# Shaping a nanobody against a DUF2203 domain-containing protein

The site on this DUF2203 domain-containing protein posed a mixed chemical problem. Its helices presented leucine, methionine and aromatic side chains, while the neighboring strand and loops offered charged and polar groups. A binder had to cover the greasy surface without burying polar atoms that lacked a partner. All structures and outcomes described here were computed, not measured.

Target sequence: MSAVPFRRYFTVEEARALLPTLRPLIQRVQQIAHELGADFGQRKLLSVWSRAIENGGNPLASRLWKCLHELMECLQQIHATGALVKDVRLGLVDFPHWRDGRAVFLCWRCDEDDIYFWHELDAGYRGRQPL

Starting nanobody: QVQLQESGGGLVQAGGSLRLSCAASGSTSNFFFMGWYRQAPGKEREQVAGIVRRRIIYYADSVKGRFTISRDNDTVYLQMNSLKPEDTAVYYCAALEFDGDSGSNIYHYWGQGTQVTVSS

Computed backbone of the complex, before any changes:
Amino acid sequence: MSAVPFRRYFTVEEARALLPTLRPLIQRVQQIAHELGADFGQRKLLSVWSRAIENGGNPLASRLWKCLHELMECLQQIHATGALVKDVRLGLVDFPHWRDGRAVFLCWRCDEDDIYFWHELDAGYRGRQPL
Amino acid sequence: QVQLQESGGGLVQAGGSLRLSCAASGSTSNFFFMGWYRQAPGKEREQVAGIVRRRIIYYADSVKGRFTISRDNDTVYLQMNSLKPEDTAVYYCAALEFDGDSGSNIYHYWGQGTQVTVSS
């Protein structure tokens, strides 16, 4: 049971108009998330993290903070539009939308060239249906 | 669902101190990152301080030596001393959950913000 808590609801046209802005932001989020995961698992980065507090400044720690700052900035820009990032790995974005008198999500994956699908609020990507 | 709730904001005289708290509600104690951002009217949101689970700490140059971040499980604190009018802003708590290998999925969370006003 969801009240109508979304601060913005999109027509299909409004959501589609945002894709040129959102696609590069989502792609950048995906790239940064991948780099953070790869760097966090690397032996040298793990060694740096165990010593960073004791040694003061650290170039790898500085890169970590730049990445985190950029990631949060991209996510903030996406969410300021009213779109919701649902899965970074898939590049999945939902747009609150009114359909048949109820709230649903328009569903877009960033490797799709347009918005073609929707789903119920609780159905998720797996339950998406053609528009 | 994870929600972040800030507290501790308010009005204070220049030179004063405030302590912000941000508690996460929901069932996770495994945030990779927790931190504080701020946004003054007409300015861009900026990172103030952050902490990554291994106690890697960041401070913006404008707050070094005056602000101290600390963390206890899912609660992050910001002790703000020697406050200046320039510190006036809405302060936001942020967190990241790192899920999966190699950054396959990341979940981000923001609080609603708490106002800090420093009068001269």

Residues are numbered sequentially along each chain, not by an antibody scheme. Each variant carried mutations in the nanobody and was compared with the template, the best design up to that point.

## I51N + L96M

I51N + L96M ranked about level with the starting design. In CDR2, Asn51 only grazed the target's Trp65, as isoleucine had. In CDR3, Met96 kept leucine's contacts with the target's Leu71 and Met72 and also reached Leu68. Elsewhere, one hydrogen bond formed and another disappeared. With no net gain, the starting design remained the template.

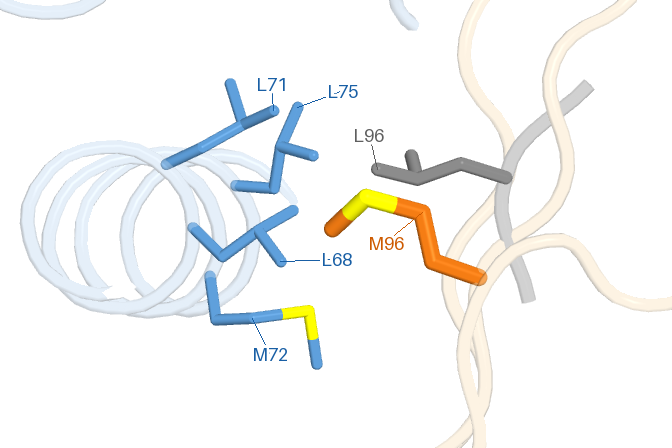
L96M near the target's Leu68, Leu71, Met72 and Leu75, with the old side chain in gray, the new one in orange and target residues in blue. Dashes in these pictures mark polar contacts in a single prediction; the discussion ignores those that don't recur across predictions.

## H108P

H108P ranked better and became the template. His108 of CDR3 had rested against the target's Leu75, whereas Pro108 touched Met72, Leu75 and His79. A compact, nonpolar ring plausibly suited this largely hydrophobic helix face better than a polar imidazole, and proline may also have steadied the loop. The nanobody's Phe98 additionally reached the target's Ala33.

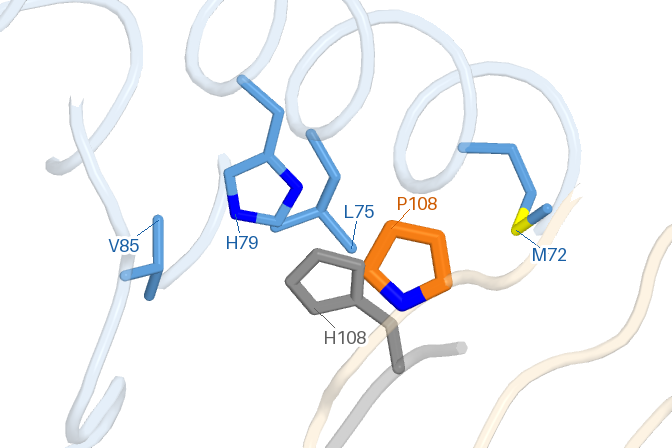
H108P beside the target's Met72, Leu75, His79 and Val85.

## G103L + I106F

This pair of CDR3 mutations ranked worse and was discarded. Gly103 had formed a backbone hydrogen bond with the target's Val88, but Leu103 merely brushed Ala33. Position 106 also left Val88, its new phenyl ring settling against the target's Leu36 and Leu71. The loop appeared to have traded its hold on the strand for helix contacts, though neither mutation could be blamed alone.

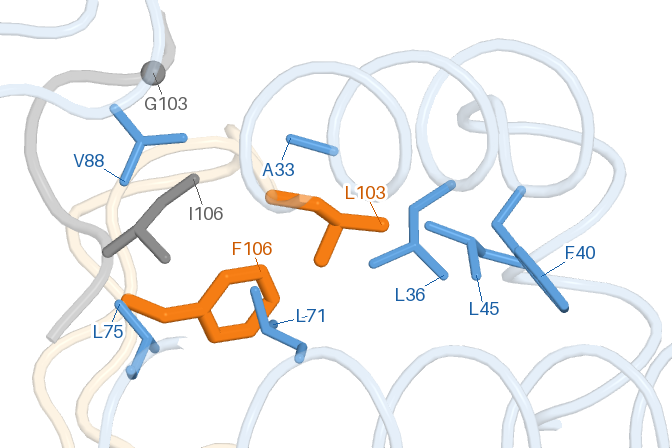
G103L + I106F among the target's Ala33, Leu36, Leu71 and Val88.

## L96I

With L96I the design ranked worse, so leucine stayed. Both isomers lay against the target's Met72, and that contact did not explain the difference. Branching closer to the backbone may have nudged CDR3: the nanobody's Phe98 lost the target's Ala33, and its Tyr107 lost His79. New hydrogen bonds from the nanobody's Asn105 to the target's Asp87, Val88 and Arg89 did not compensate.

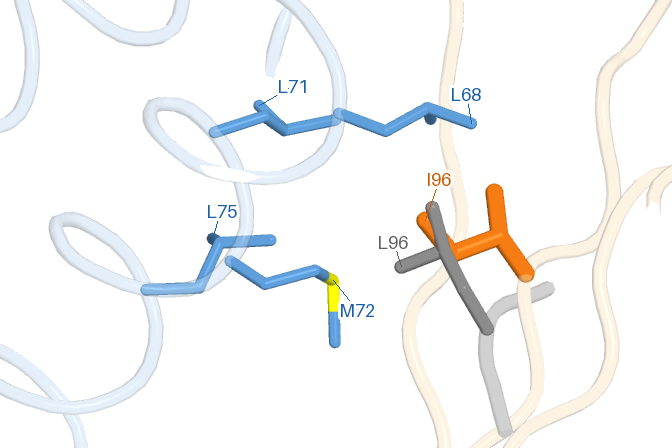
L96I facing the target's Leu68, Leu71, Met72 and Leu75.

## D101P + G103L

D101P + G103L left the ranking essentially unchanged and was not kept. Position 101 had no consistent target contact as either aspartate or proline. Leu103 nestled against the target's Ala33 and His34, and the backbone hydrogen bond at this position moved from Val88 to Arg89. The nanobody's Ser102 lost its own bond to that arginine, which may have offset the added packing.

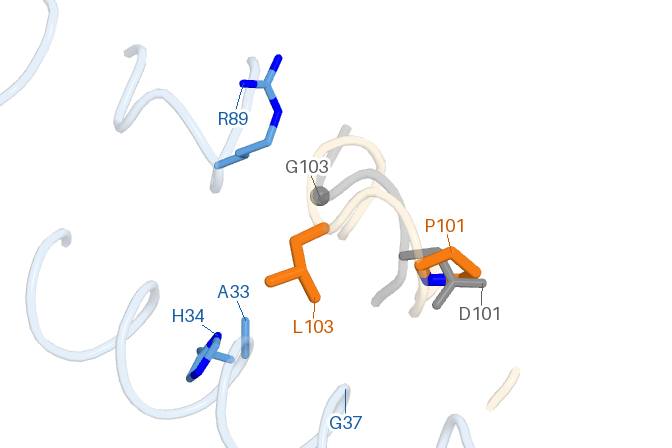
D101P + G103L with the target's Ala33, His34, Gly37 and Arg89.

## S102T + G103L

S102T + G103L ranked better, and both mutations entered the template. Thr102 gave up serine's backbone hydrogen bond and only skimmed the target's Arg89. Leu103 replaced glycine's bond to the target's Val88 with a backbone bond to Arg89, while its side chain lay against Ala33, His34 and Arg89. The nanobody's Phe98 also gained the target's Leu71.

Bridging helix and strand offered a plausible explanation. However, G103L had brought no improvement in two earlier pairings, so any benefit seemed to depend on the surrounding loop.

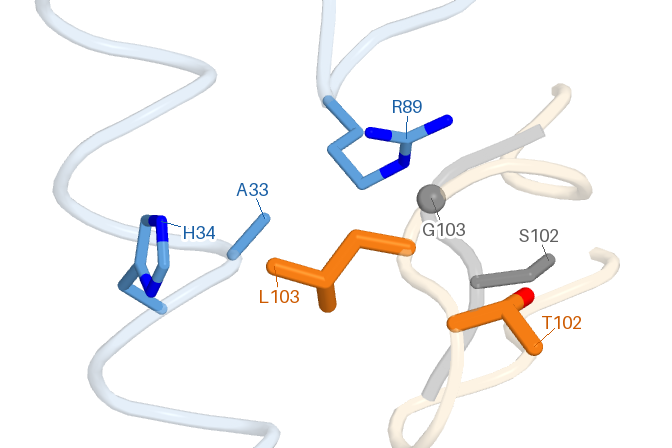
S102T + G103L next to the target's Ala33, His34 and Arg89.

## A94M

A94M ranked far worse and was rejected. Ala94, at the base of CDR3, had scarcely reached the target's Met72, and methionine made firm contact with it. Yet the nanobody's Phe33 lost the target's Leu68, Phe98 lost Leu71, and Ser104 lost a hydrogen bond to Asp87. The longer side chain probably acted as a wedge, gaining one contact at the expense of others.

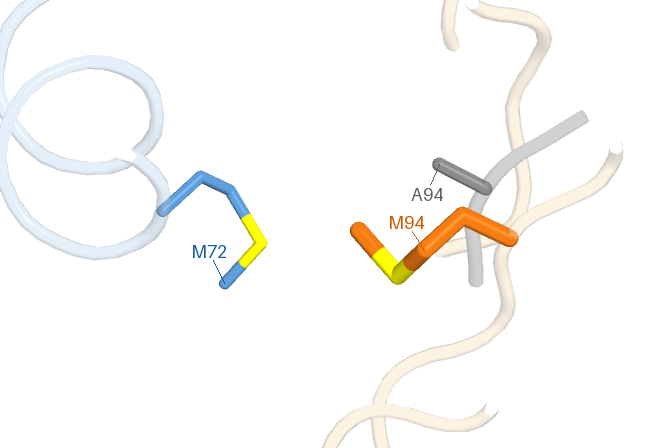
A94M opposite the target's Met72.

## I106L + Y107N

The variant I106L + Y107N ranked worse than the template, which was retained. Leu106 kept isoleucine's contact with the target's Val88 and added Leu71 and Leu75. Tyr107 had leaned on the target's His79, but the smaller Asn107 found no lasting partner. The backbone bond between the nanobody's Leu103 and the target's Arg89 also vanished. The missing ring was a plausible cost, although the pair did not isolate it.

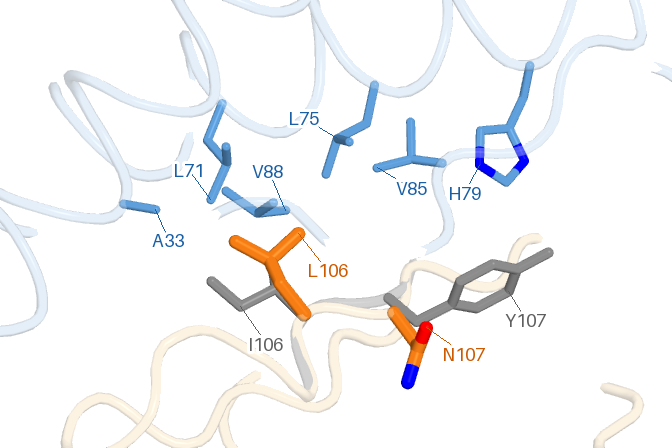
I106L + Y107N near the target's Leu71, Leu75, His79 and Val88.

## T102E

T102E ranked worse and was dropped. Glutamate might have paired with the target's Arg89, but it only grazed that residue, as threonine had, and no salt bridge appeared. Meanwhile, the nanobody's Ser104 lost its hydrogen bond to the target's Asp87. Adding negative charge near that aspartate may have unsettled the loop.

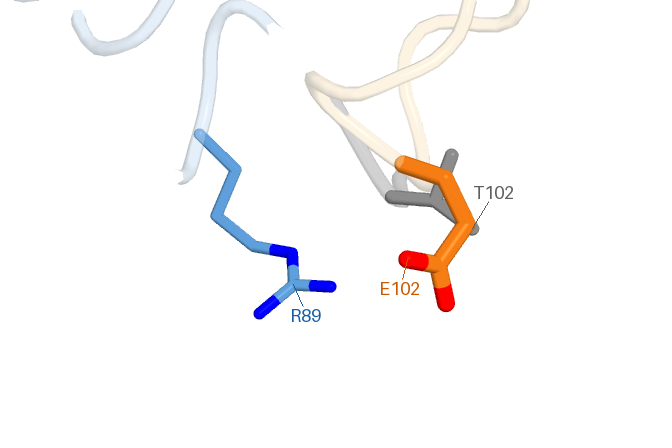
T102E beside the target's Arg89.

## T102S

Restoring serine with T102S made little difference to the ranking, and the template kept threonine. Either residue only brushed the target's Arg89, and the loss of Leu103's side-chain contact with that arginine was tolerated. Because this variant still carried G103L, it suggested that the earlier gain owed more to leucine than to threonine.

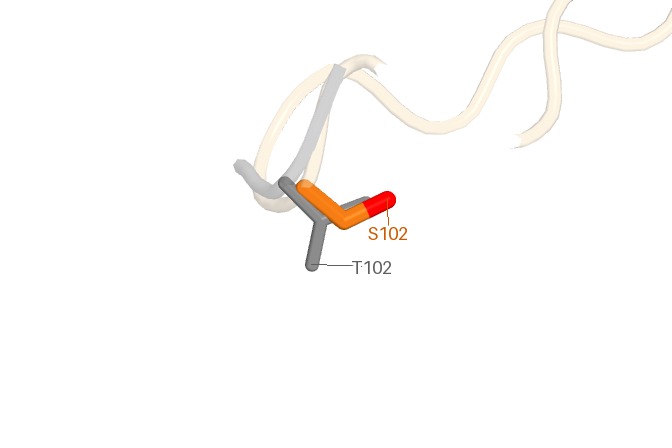
T102S, with no target residue close enough to be drawn.

## L96Q

L96Q ranked far worse and was set aside. Leucine had sat against the target's Met72, whereas glutamine made only glancing contact with Leu71, Met72 and Leu75. The nanobody's Phe98 and Leu103 lost helix contacts too. An amide probably paid to shed water here without finding a hydrogen-bond partner. Together with the methionine and isoleucine variants, this pointed to a need for both nonpolar character and suitable shape.

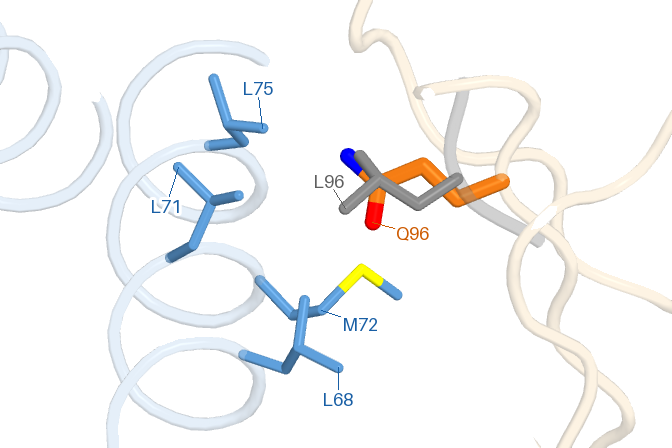
L96Q facing the target's Leu68, Leu71, Met72 and Leu75.

## Y107L

Y107L ranked worse, leaving tyrosine in place. Leucine lost the contact with the target's His79 and only skimmed Val85. Since asparagine had also failed to hold His79, the position seemed to benefit from the reach and flat face of an aromatic ring, which hydrophobicity alone did not replace.

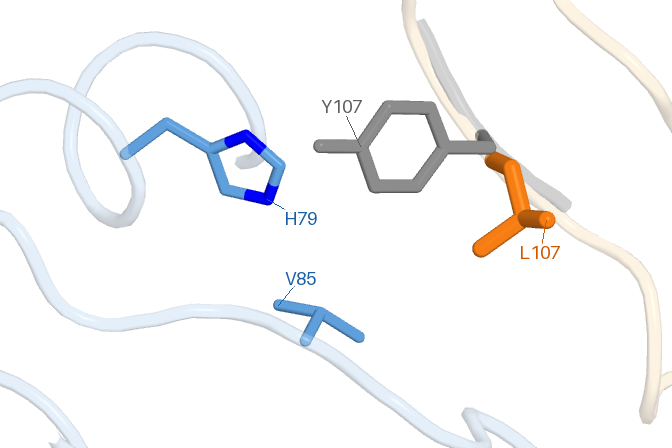
Y107L near the target's His79 and Val85.

## Y59P + L103P

Y59P + L103P ranked far worse and was not carried forward. In CDR2, Tyr59 had made a backbone hydrogen bond to the target's Asn55, which Pro59 lost. Pro103 abandoned the target's Ala33, His34 and Arg89 for Gly41. The nanobody shifted on the target, and its Phe33 and Val52 came away from Trp65. Proline lacks a backbone NH and restricts conformation, so either mutation could have disrupted a backbone pairing.

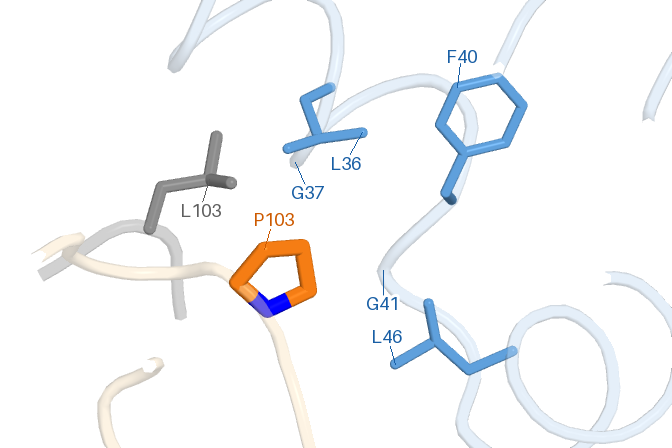
L103P with the target's Leu36, Gly37, Phe40 and Gly41, showing the old binder laid onto the new pose.

## Y58M + F98Q

This combination also ranked far worse, and the template stood. In CDR2, Met58 kept tyrosine's contact with the target's Trp65 but exchanged Asn55 for Leu64. Phe98 had spanned the target's Ala33, Leu36, Gly37 and Leu71, while Gln98 held none of them. New hydrogen bonds from the nanobody's framework Gln47 did not rescue the design. Vacating that hydrophobic patch was the likelier cause, though neither mutation was tested alone.

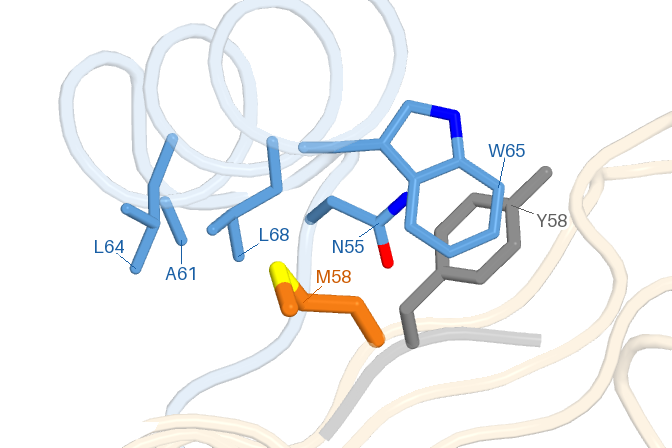
Y58M beside the target's Asn55, Leu64, Trp65 and Leu68.

## L103Y

With L103Y the design ranked worse, so leucine was retained. Tyrosine still touched the target's Ala33 and His34 and added Gly37, but it lost both the packing and the backbone bond with Arg89. The nanobody's Ser104 also let go of the target's Asp87. The larger ring apparently could not lie on the helix while keeping the loop against the strand.

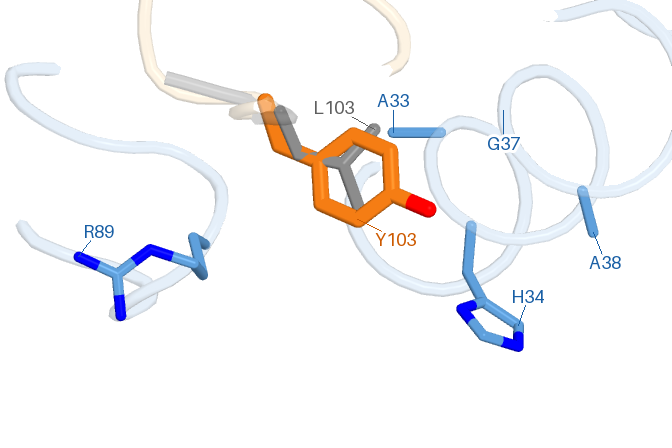
L103Y near the target's Ala33, His34, Gly37 and Arg89.

## I56V + D101E

I56V + D101E ranked about the same as the template and was not adopted. In CDR2, Val56 preserved isoleucine's contacts with the target's Leu64 and Trp65, swapping Ile53 for Trp49. Glu101 stayed peripheral, grazing the target's Gln42 much as aspartate had. Both mutations conserved the local chemistry, which probably explained the tolerance.

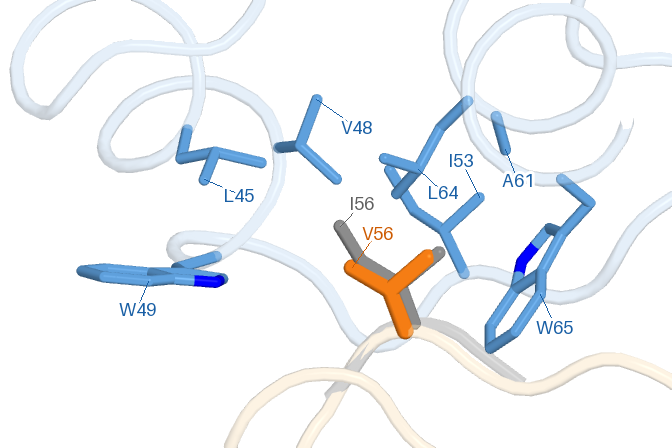
I56V among the target's Trp49, Ile53, Leu64 and Trp65.

## The resulting design

The best design carried S102T + G103L + H108P, all in CDR3. It ranked far better than the starting nanobody, and its interface was predicted with confidence.

Final sequence: QVQLQESGGGLVQAGGSLRLSCAASGSTSNFFFMGWYRQAPGKEREQVAGIVRRRIIYYADSVKGRFTISRDNDTVYLQMNSLKPEDTAVYYCAALEFDGDTLSNIYPYWGQGTQVTVSS

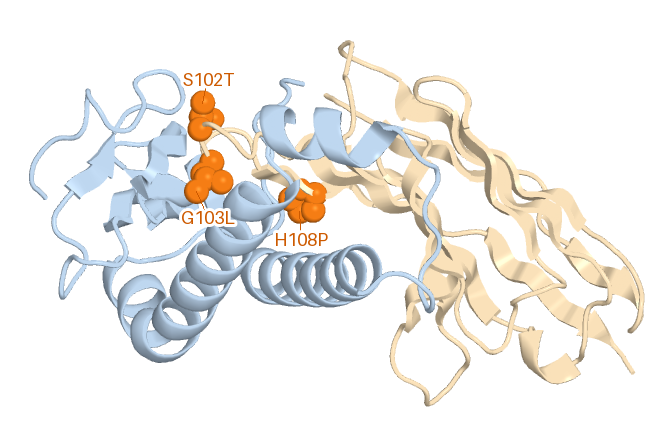
The whole final complex, with the target in pale blue, the nanobody in pale orange and side chains that differ from the start as orange spheres.

## What this target wants from a binder

The predictions favored close-fitting nonpolar side chains over the helices. The nanobody's Phe33, Val52, Ile56 and Tyr58 surrounded the target's Trp65, while Leu96, Pro108 and framework Trp110 covered Met72. Position 98 suited an aromatic ring over the target's Ala33, Leu36 and Leu71, and position 107 suited one against His79. Position 94 did better small.

Hydrogen bonds secured the edges in the models. CDR2's backbone paired with the target's Ile53 and Asn55. In CDR3, Ser104 bonded to the target's Asp87, Ile106 rested on Val88, and Leu103 combined helix packing with a backbone bond to Arg89. Position 102 accepted serine or threonine.

The predictions disfavored bulk at nanobody position 94, glutamine or isoleucine at 96, glutamate at 102, tyrosine at 103 and loss of the ring at 107. Paired mutations also cautioned against a polar residue at 98 and proline where the backbone bonded to the target. A new contact was seldom worth dislodging those already in place.